The target was a DUF5069 domain-containing protein from Verrucomicrobiota.

Target sequence: MIPLISSGTAGPLGVLHLPRLWLKTLLSAVDQLPPGYKDIRVGFDFMVLEGLKIDPDAARSFIVNERPSYLGFEAWIKAQPGVDLTPANIAEVNAVVTTREKSDRARAEILATIGLPDDGTIKDSILLNALDDWHAVHAELTS

Starting minibinder sequence: MRLPEDMTPEERRRAEEAARELFRQEYRLIRALRRRGLNELADEGEEVAEMLEDIADLLAGGRPD

Here is the predicted structure of the unmutated complex.
């Protein structure tokens, strides 16, 4: 199942990417995440959890073992010792997500796969990840 | 960038794991530098982190986040 939640989406906690992180990890726990999606300990998954001062391995273990609802995952986050949910820190974490650009290599690879030219107009990780997801969903539904 | 032709799948996995650990350490350093207001050094660190992530992604053969 393609994890069709954008990294630009936040739940009630206001942290971008957190819903997508949860969905990917839950899909992995039930053997329904397609090949090629990153492990929770890397990429935006790591950067968001590290920014909140949450151990990525602990978050992975919680989702795999308890299979929580999204709101159950947010409740677990709020309960973590040392978690930083101050408005200033959440704004900083969200800025990491909104300003992240893919490397020239990664961007070129995605744009080639989806059939767009690499003319410098699409560089942000949020949109490139979404276009890659939409391409995969379309291919799956029309195969 | 391209992988060496003679790299085995096991060597590839070990190299990926090393690159990802280096990325995590570099990212933590970047955050420490920003907390101290050393933003020019942190910006330089971001370039290193991007290279490490790109190396790891190439070794994995997977797509981005």
């Amino acid at each position: 199942m393609i994890p069709l939640i954008s990294s630009g989406t936040a739940g009630p906690l206001g942290v971008l990417h957190l819903p997508r992180l949860w969905l990917k990890t839950l899909l992995s726990a039930v053997d329904q995440l397609p090949p090629g999606y990153k492990d929770i300990r890397v990429g935006f998954d790591f950067m968001v959890l590290e920014g909140l001062k949450i151990d990525p391995d602990a978050a992975r273990s919680f989702i795999v073992n308890e299979r929580p609802s999204y709101l159950g995952f947010e409740a677990w986050i709020k309960a973590q010792p040392g978690v930083d949910l101050t408005p200033a820190n959440i704004a900083e974490v969200n800025a990491v997500v909104t300003t992240r650009e893919k490397s020239d290599r990664a961007r070129a690879e995605i744009l080639a796969t989806i059939g767009l030219p690499d003319d410098g107009t699409i560089k942000d990780s949020i949109l490139l990840n979404a276009l890659d997801d939409w391409h995969a969903v379309h291919a799956e539904l029309t195969s | 960038m391209r992988l060496p032709e003679d790299m085995t799948p096991e060597e590839r996995r070990r190299a990926e794991e090393a690159a990802r650990e280096l990325f995590r350490q570099e990212y933590r350093l970047i955050r420490a530098l920003r907390r101290r207001g050393l933003n020019e050094l942190a910006d330089e660190g971001e370039e290193v982190a991007e290279m490490l992530e790109d190396i790891a992604d190439l070794l994995a053969g997977g797509r981005p986040d």

All structures and binding outcomes described here were computed by a model, and none was measured experimentally.

The first trial made the edit Asp65Thr at the binder's C-terminus, where the aspartate formed a salt bridge with target Lys38 and hydrogen bonds with target Arg20 and Phe44. The predicted effect was negative. Threonine only grazed the target, suggesting that the carboxylate had helped to anchor the tail.

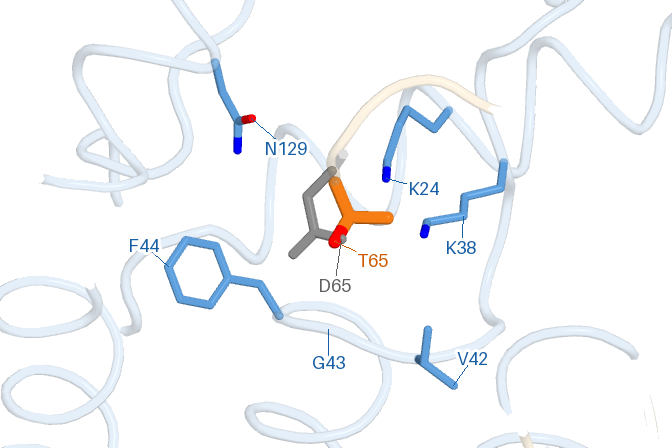
Asp65Thr near target Lys38, Phe44 and Asn129, with the old side chain in gray, the new one in orange and target residues in blue. Throughout, dashed lines are the polar contacts of just the one model drawn; only those that persist from model to model count as bonds in the text.

The second trial paired Arg28Glu with Arg63Tyr. In the binder's first helix, Arg28 formed a salt bridge with target Glu50; in the tail, Arg63 formed one with target Asp132 and hydrogen-bonded to target Gly36 and Tyr37. Predicted affinity fell. The variant could not be placed reliably, perhaps because both charge pairs were removed.

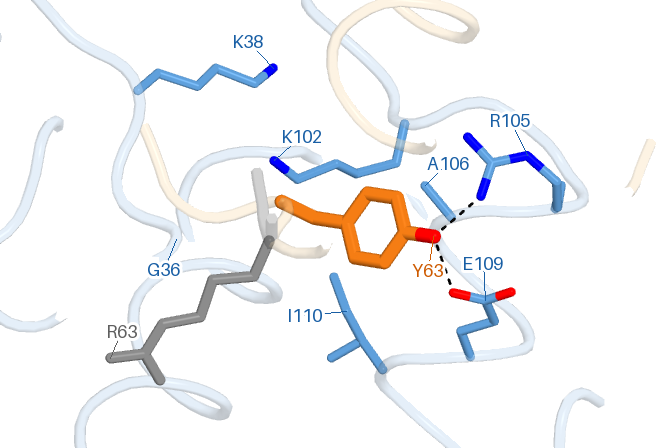
Arg63Tyr with target Gly36, Lys102, Arg105 and Glu109.

Tyr27Glu and Arg63Gln came next, replacing the same tail arginine and a first-helix tyrosine that rested against target Phe46, Met47 and Glu50. By the model, this variant was less likely to bind. Its position was uncertain, and although a charge beside hydrophobic residues may have been costly, either edit could have been responsible.

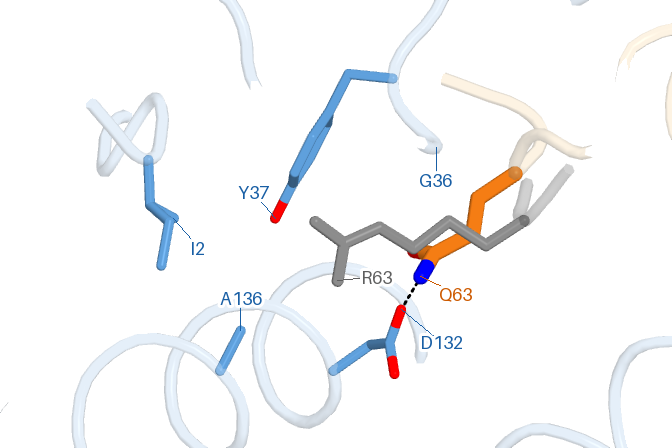
Arg63Gln with target Gly36, Tyr37 and Asp132.

In the fourth trial, Asp57Glu and Asp65Gln altered two binder aspartates, in the second helix and the tail, that both paired with target Lys38. The predicted effect was negative. No dependable binding mode emerged; lengthening one acid and neutralizing the other may have disturbed their shared hold on the lysine.

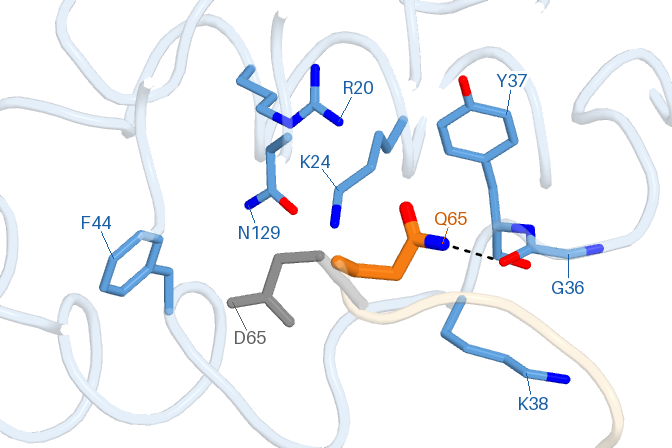
Asp65Gln with target Arg20, Lys38 and Phe44.

Phe23Val and Tyr27Glu together replaced the two first-helix rings lying against target Phe46 and Met47. Predicted affinity fell sharply. The model found no convincing arrangement, plausibly because much of the binder's hydrophobic contact surface had gone.

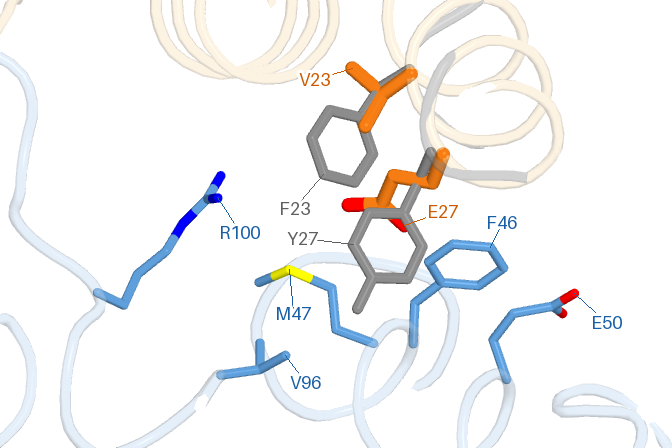
Phe23Val and Tyr27Glu, overlaid on the parent's pose, with target Phe46, Met47 and Glu50.

The sixth trial combined Phe23Leu, facing target Phe46 and Met47, with Arg63Val, at the contact with target Gly36, Tyr37 and Asp132. The model judged binding less likely. With no trustworthy structure, the loss of the ring could not be weighed against that of the salt bridge.

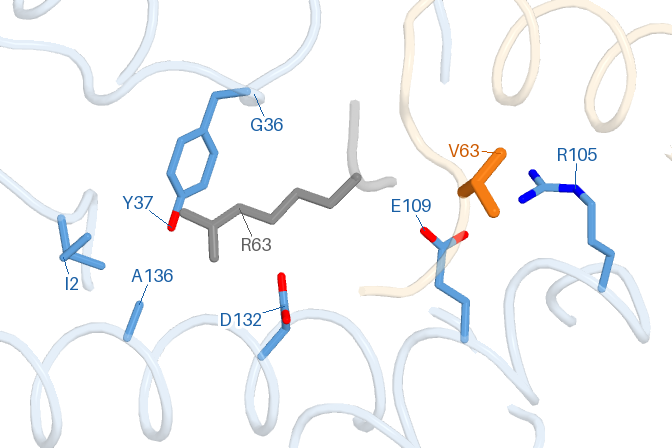
Arg63Val, overlaid on the parent's pose, with target Gly36, Tyr37 and Asp132.

Glu46Pro and Asp54Phe changed second-helix acids that paired with target Arg100 and Arg105, respectively. The predicted effect was strongly negative. The complex was poorly defined; besides the removal of both charges, a proline may have distorted the helix.

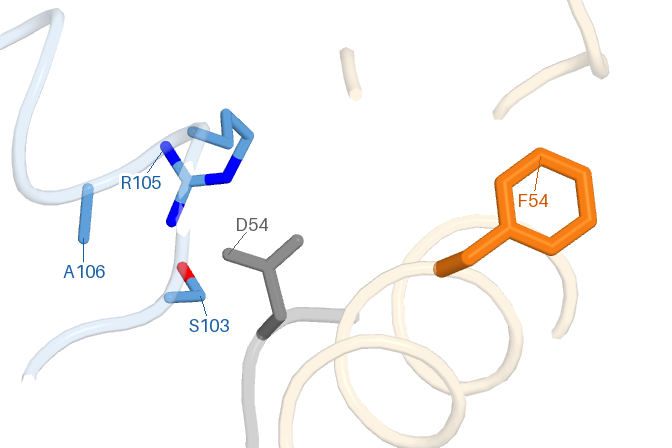
Asp54Phe, overlaid on the parent's pose, with target Ser103, Arg105 and Ala106.

The eighth trial made Tyr27Arg alone, replacing the ring that met target Phe46, Met47 and Glu50. By the model, binding became far less likely. New contacts could not be assigned, but this result and both Tyr27Glu variants suggested that the site suited an aromatic ring better than a charge of either sign.

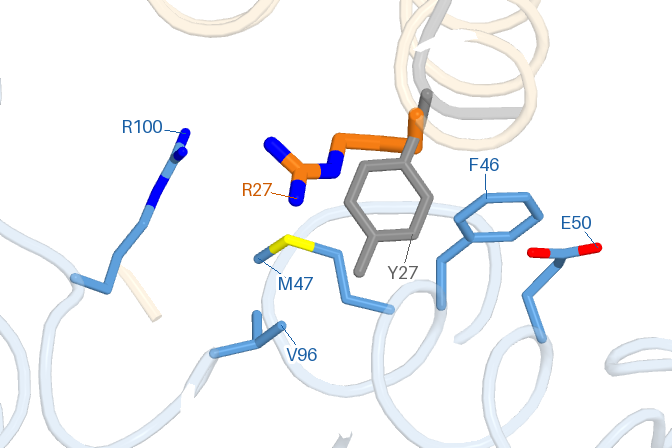
Tyr27Arg with target Phe46, Met47, Glu50 and Val96.

Arg28Gly was then combined with Asp54Glu. The arginine had touched target Phe46 and Glu50, and the aspartate target Ser103 and Arg105. Predicted affinity dropped, so the starting design remained the parent sequence. The pose was unresolved; glycine may have loosened the helix, or the longer acid may have fitted poorly.

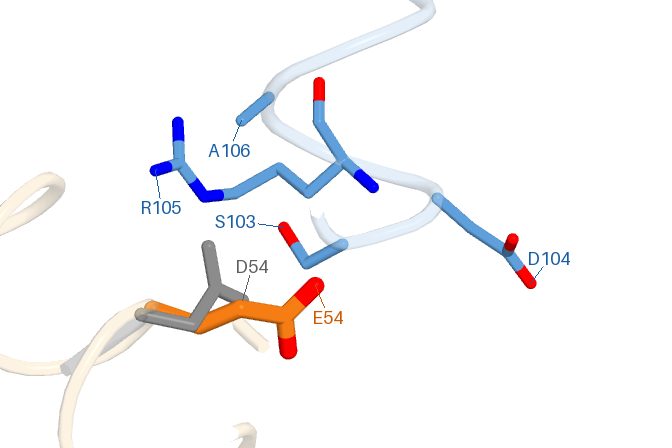
Asp54Glu, overlaid on the parent's pose, with target Ser103 and Arg105.

The tenth trial, Phe23Trp, enlarged a ring that lay against target Phe46 and Met47. Predicted affinity rose, and the variant became the parent sequence. Tryptophan kept both contacts and also reached Val42 and Gly43 in the adjoining target loop. Broader coverage of this nonpolar patch was the likely reason, consistent with the losses in variants carrying the smaller valine or leucine.

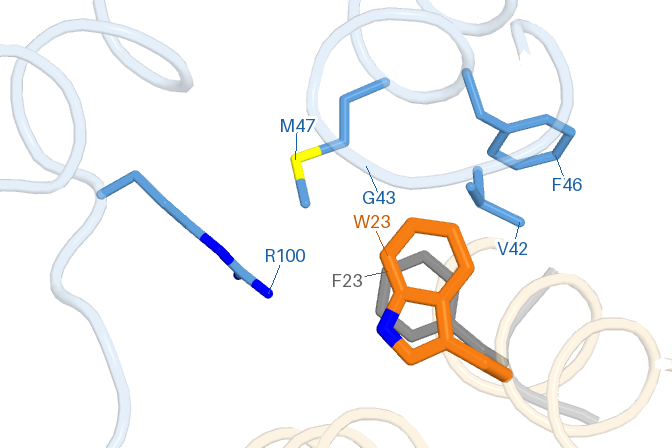
Phe23Trp with target Val42, Gly43, Phe46 and Met47.

Arg20Gln replaced an arginine in the binder's first helix that touched target Val42 and lay near the similarly charged target Lys38. The predicted effect was negative. Glutamine still touched that valine and removed the close positive charge, so the contacts did not explain the result.

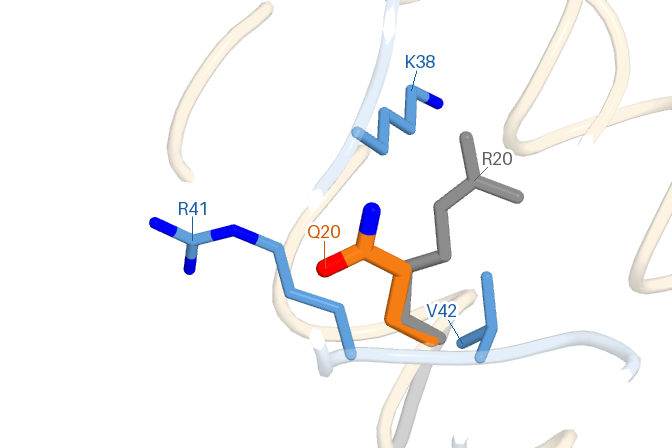
Binder Arg20Gln with target Lys38, Arg41 and Val42.

In the twelfth trial, Asp54Arg reversed the charge of a residue that hydrogen-bonded to target Ser103 and paired with target Arg105. The model rated the variant less likely to bind. The new arginine lay against target Arg105 without either bond, while binder Glu53 lost its salt bridge to target Arg100 and binder Leu58 lost contact with target Arg105. Repulsion probably unsettled this stretch of helix.

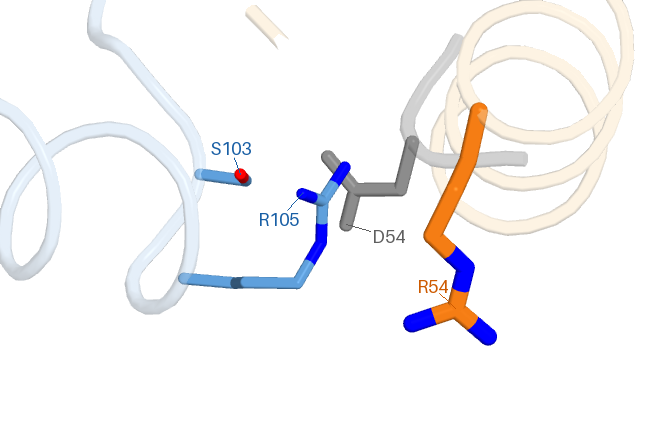
Asp54Arg with target Ser103 and Arg105.

Arg31Met replaced a first-helix arginine that formed a salt bridge with target Glu92. Predicted affinity was essentially unchanged, and the edit was not kept. Methionine rested against target Glu50 instead, possibly exchanging one modest interaction for another.

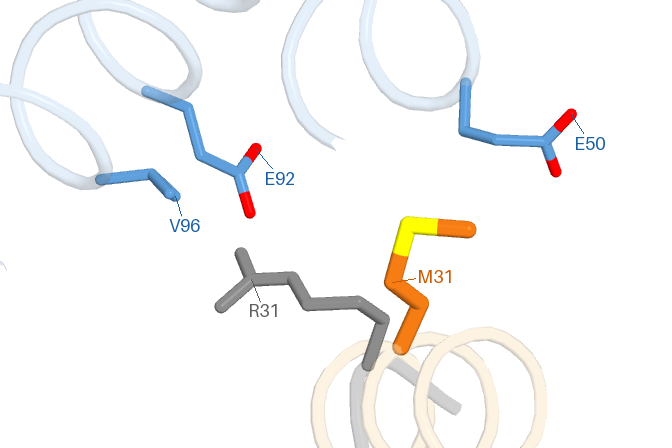
Arg31Met with target Glu50, Glu92 and Val96.

The fourteenth trial made Gly62Val and Pro64Gln in the tail, where the glycine only brushed target Glu109 and the proline lay against target Tyr37. The predicted effect was positive, and both edits entered the parent sequence. Valine packed against target Gly36, Tyr37 and Lys38. Glutamine hydrogen-bonded to target Arg20, Asn129, Asp132 and Asp133, and its backbone paired with those of target Gly36 and Lys38. Proline lacks a backbone amide hydrogen, so replacing it may have enabled this pairing, although neither edit was tested alone.

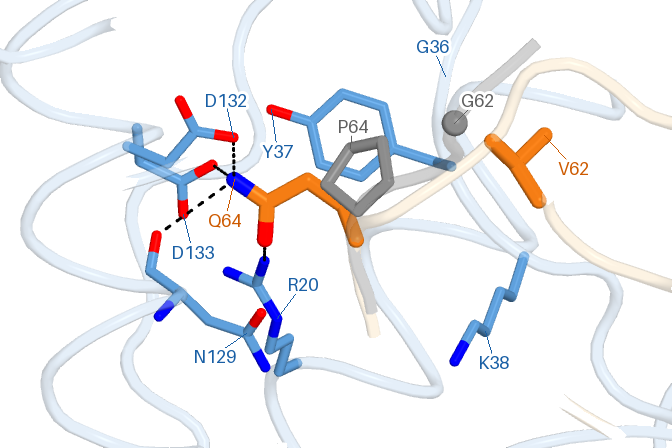
Gly62Val and Pro64Gln with target Arg20, Gly36, Tyr37, Lys38, Asp132 and Asp133.

Tyr27Trp and Gln64Glu followed, changing a ring on target Phe46 and Met47 and the glutamine bonded to target Arg20, Asp132 and Asp133. Binding was about equally likely by the model, and the parent sequence was retained. Tryptophan additionally reached target Val96, while glutamate formed a salt bridge with target Arg20 but sat close to both aspartates. Gains and repulsion may have cancelled out.

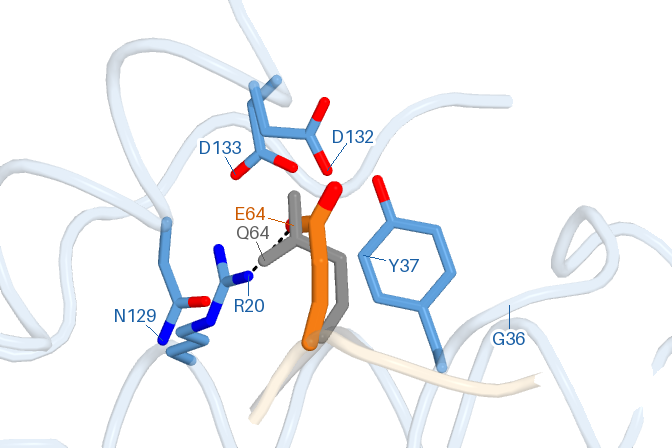
Gln64Glu with target Arg20, Tyr37, Asp132 and Asp133.

The sixteenth trial joined Leu58Tyr to Asp65Val. The second-helix leucine lay against target Arg105, and the aspartate now paired with target Lys102 while hydrogen-bonding to the backbone of target Phe44. Predicted affinity fell steeply. Tyrosine made no consistent contact, and valine lost both of those polar interactions, though its backbone still bonded to target Arg20 and Lys24. Binder Gln64 also let go of target Asn129. Both edits may have contributed.

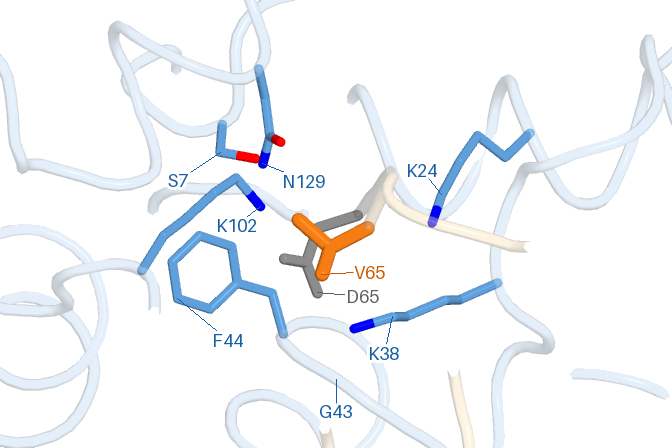
Asp65Val with target Lys24, Lys38, Phe44 and Lys102.

In the seventeenth trial, Arg20Gln was paired with Val62His. The binder's arginine touched target Val42, and its valine target Gly36, Tyr37 and Lys38. Predicted affinity rose, and both edits were kept. Glutamine preserved the Val42 contact, and histidine lay against target Tyr37 and Lys38. Nearby, binder Arg63 gained packing against target Asp132 and binder Asp65 a hydrogen bond to target Asn129, while some other tail contacts lapsed. Since Arg20Gln alone had been unfavorable, histidine was the likelier cause, though that earlier test used a different parent sequence.

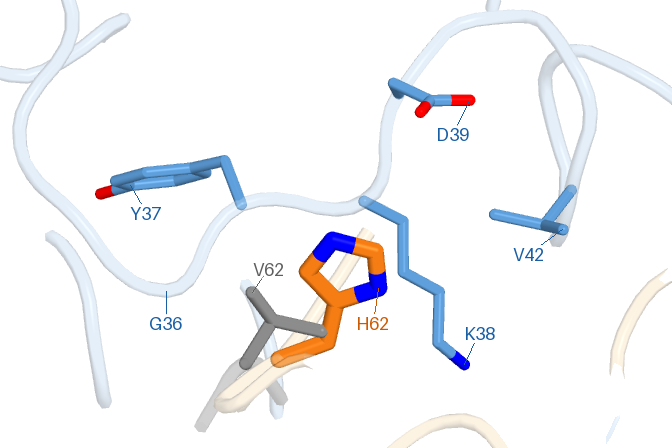
Val62His with target Gly36, Tyr37 and Lys38.

This variant was the best overall and, by the model, far more likely to bind than the starting design. It carried Arg20Gln, Phe23Trp, Gly62His and Pro64Gln, and its interface was predicted with confidence.

Final sequence: MRLPEDMTPEERRRAEEAAQELWRQEYRLIRALRRRGLNELADEGEEVAEMLEDIADLLAGHRQD

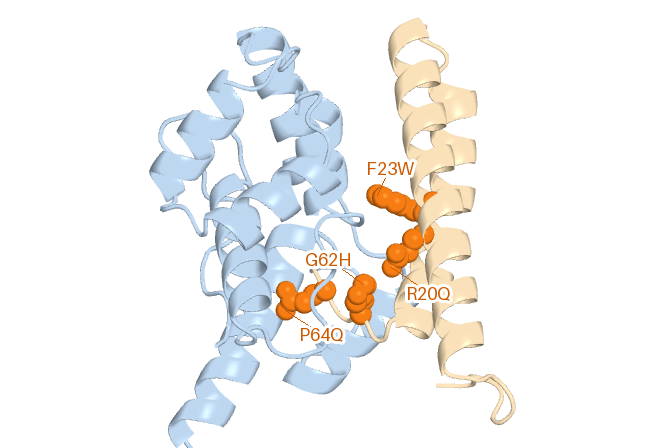
The final complex, with the target in pale blue, the binder in pale orange and side chains that differ from the start as orange spheres.

Taken together, the predictions favored large aromatic side chains over target Phe46 and Met47: tryptophan at binder position 23, and tyrosine or possibly tryptophan at 27. Around this patch they favored complementary charges, with binder Arg28 facing target Glu50 and the second-helix acids, notably Asp54, facing target Lys38, Arg100 and Arg105. In the binder's tail, the preferred combination was a side chain such as histidine at 62 to pack against target Tyr37, arginine at 63, a hydrogen-bonding glutamine at 64 and aspartate at 65. Single edits argued against arginine at 27 or 54 and threonine at 65. Paired edits argued, less directly, against shrinking residue 23, an acid at 27, tyrosine at 58, replacing Arg28 or Arg63, and placing proline or glycine within the helices.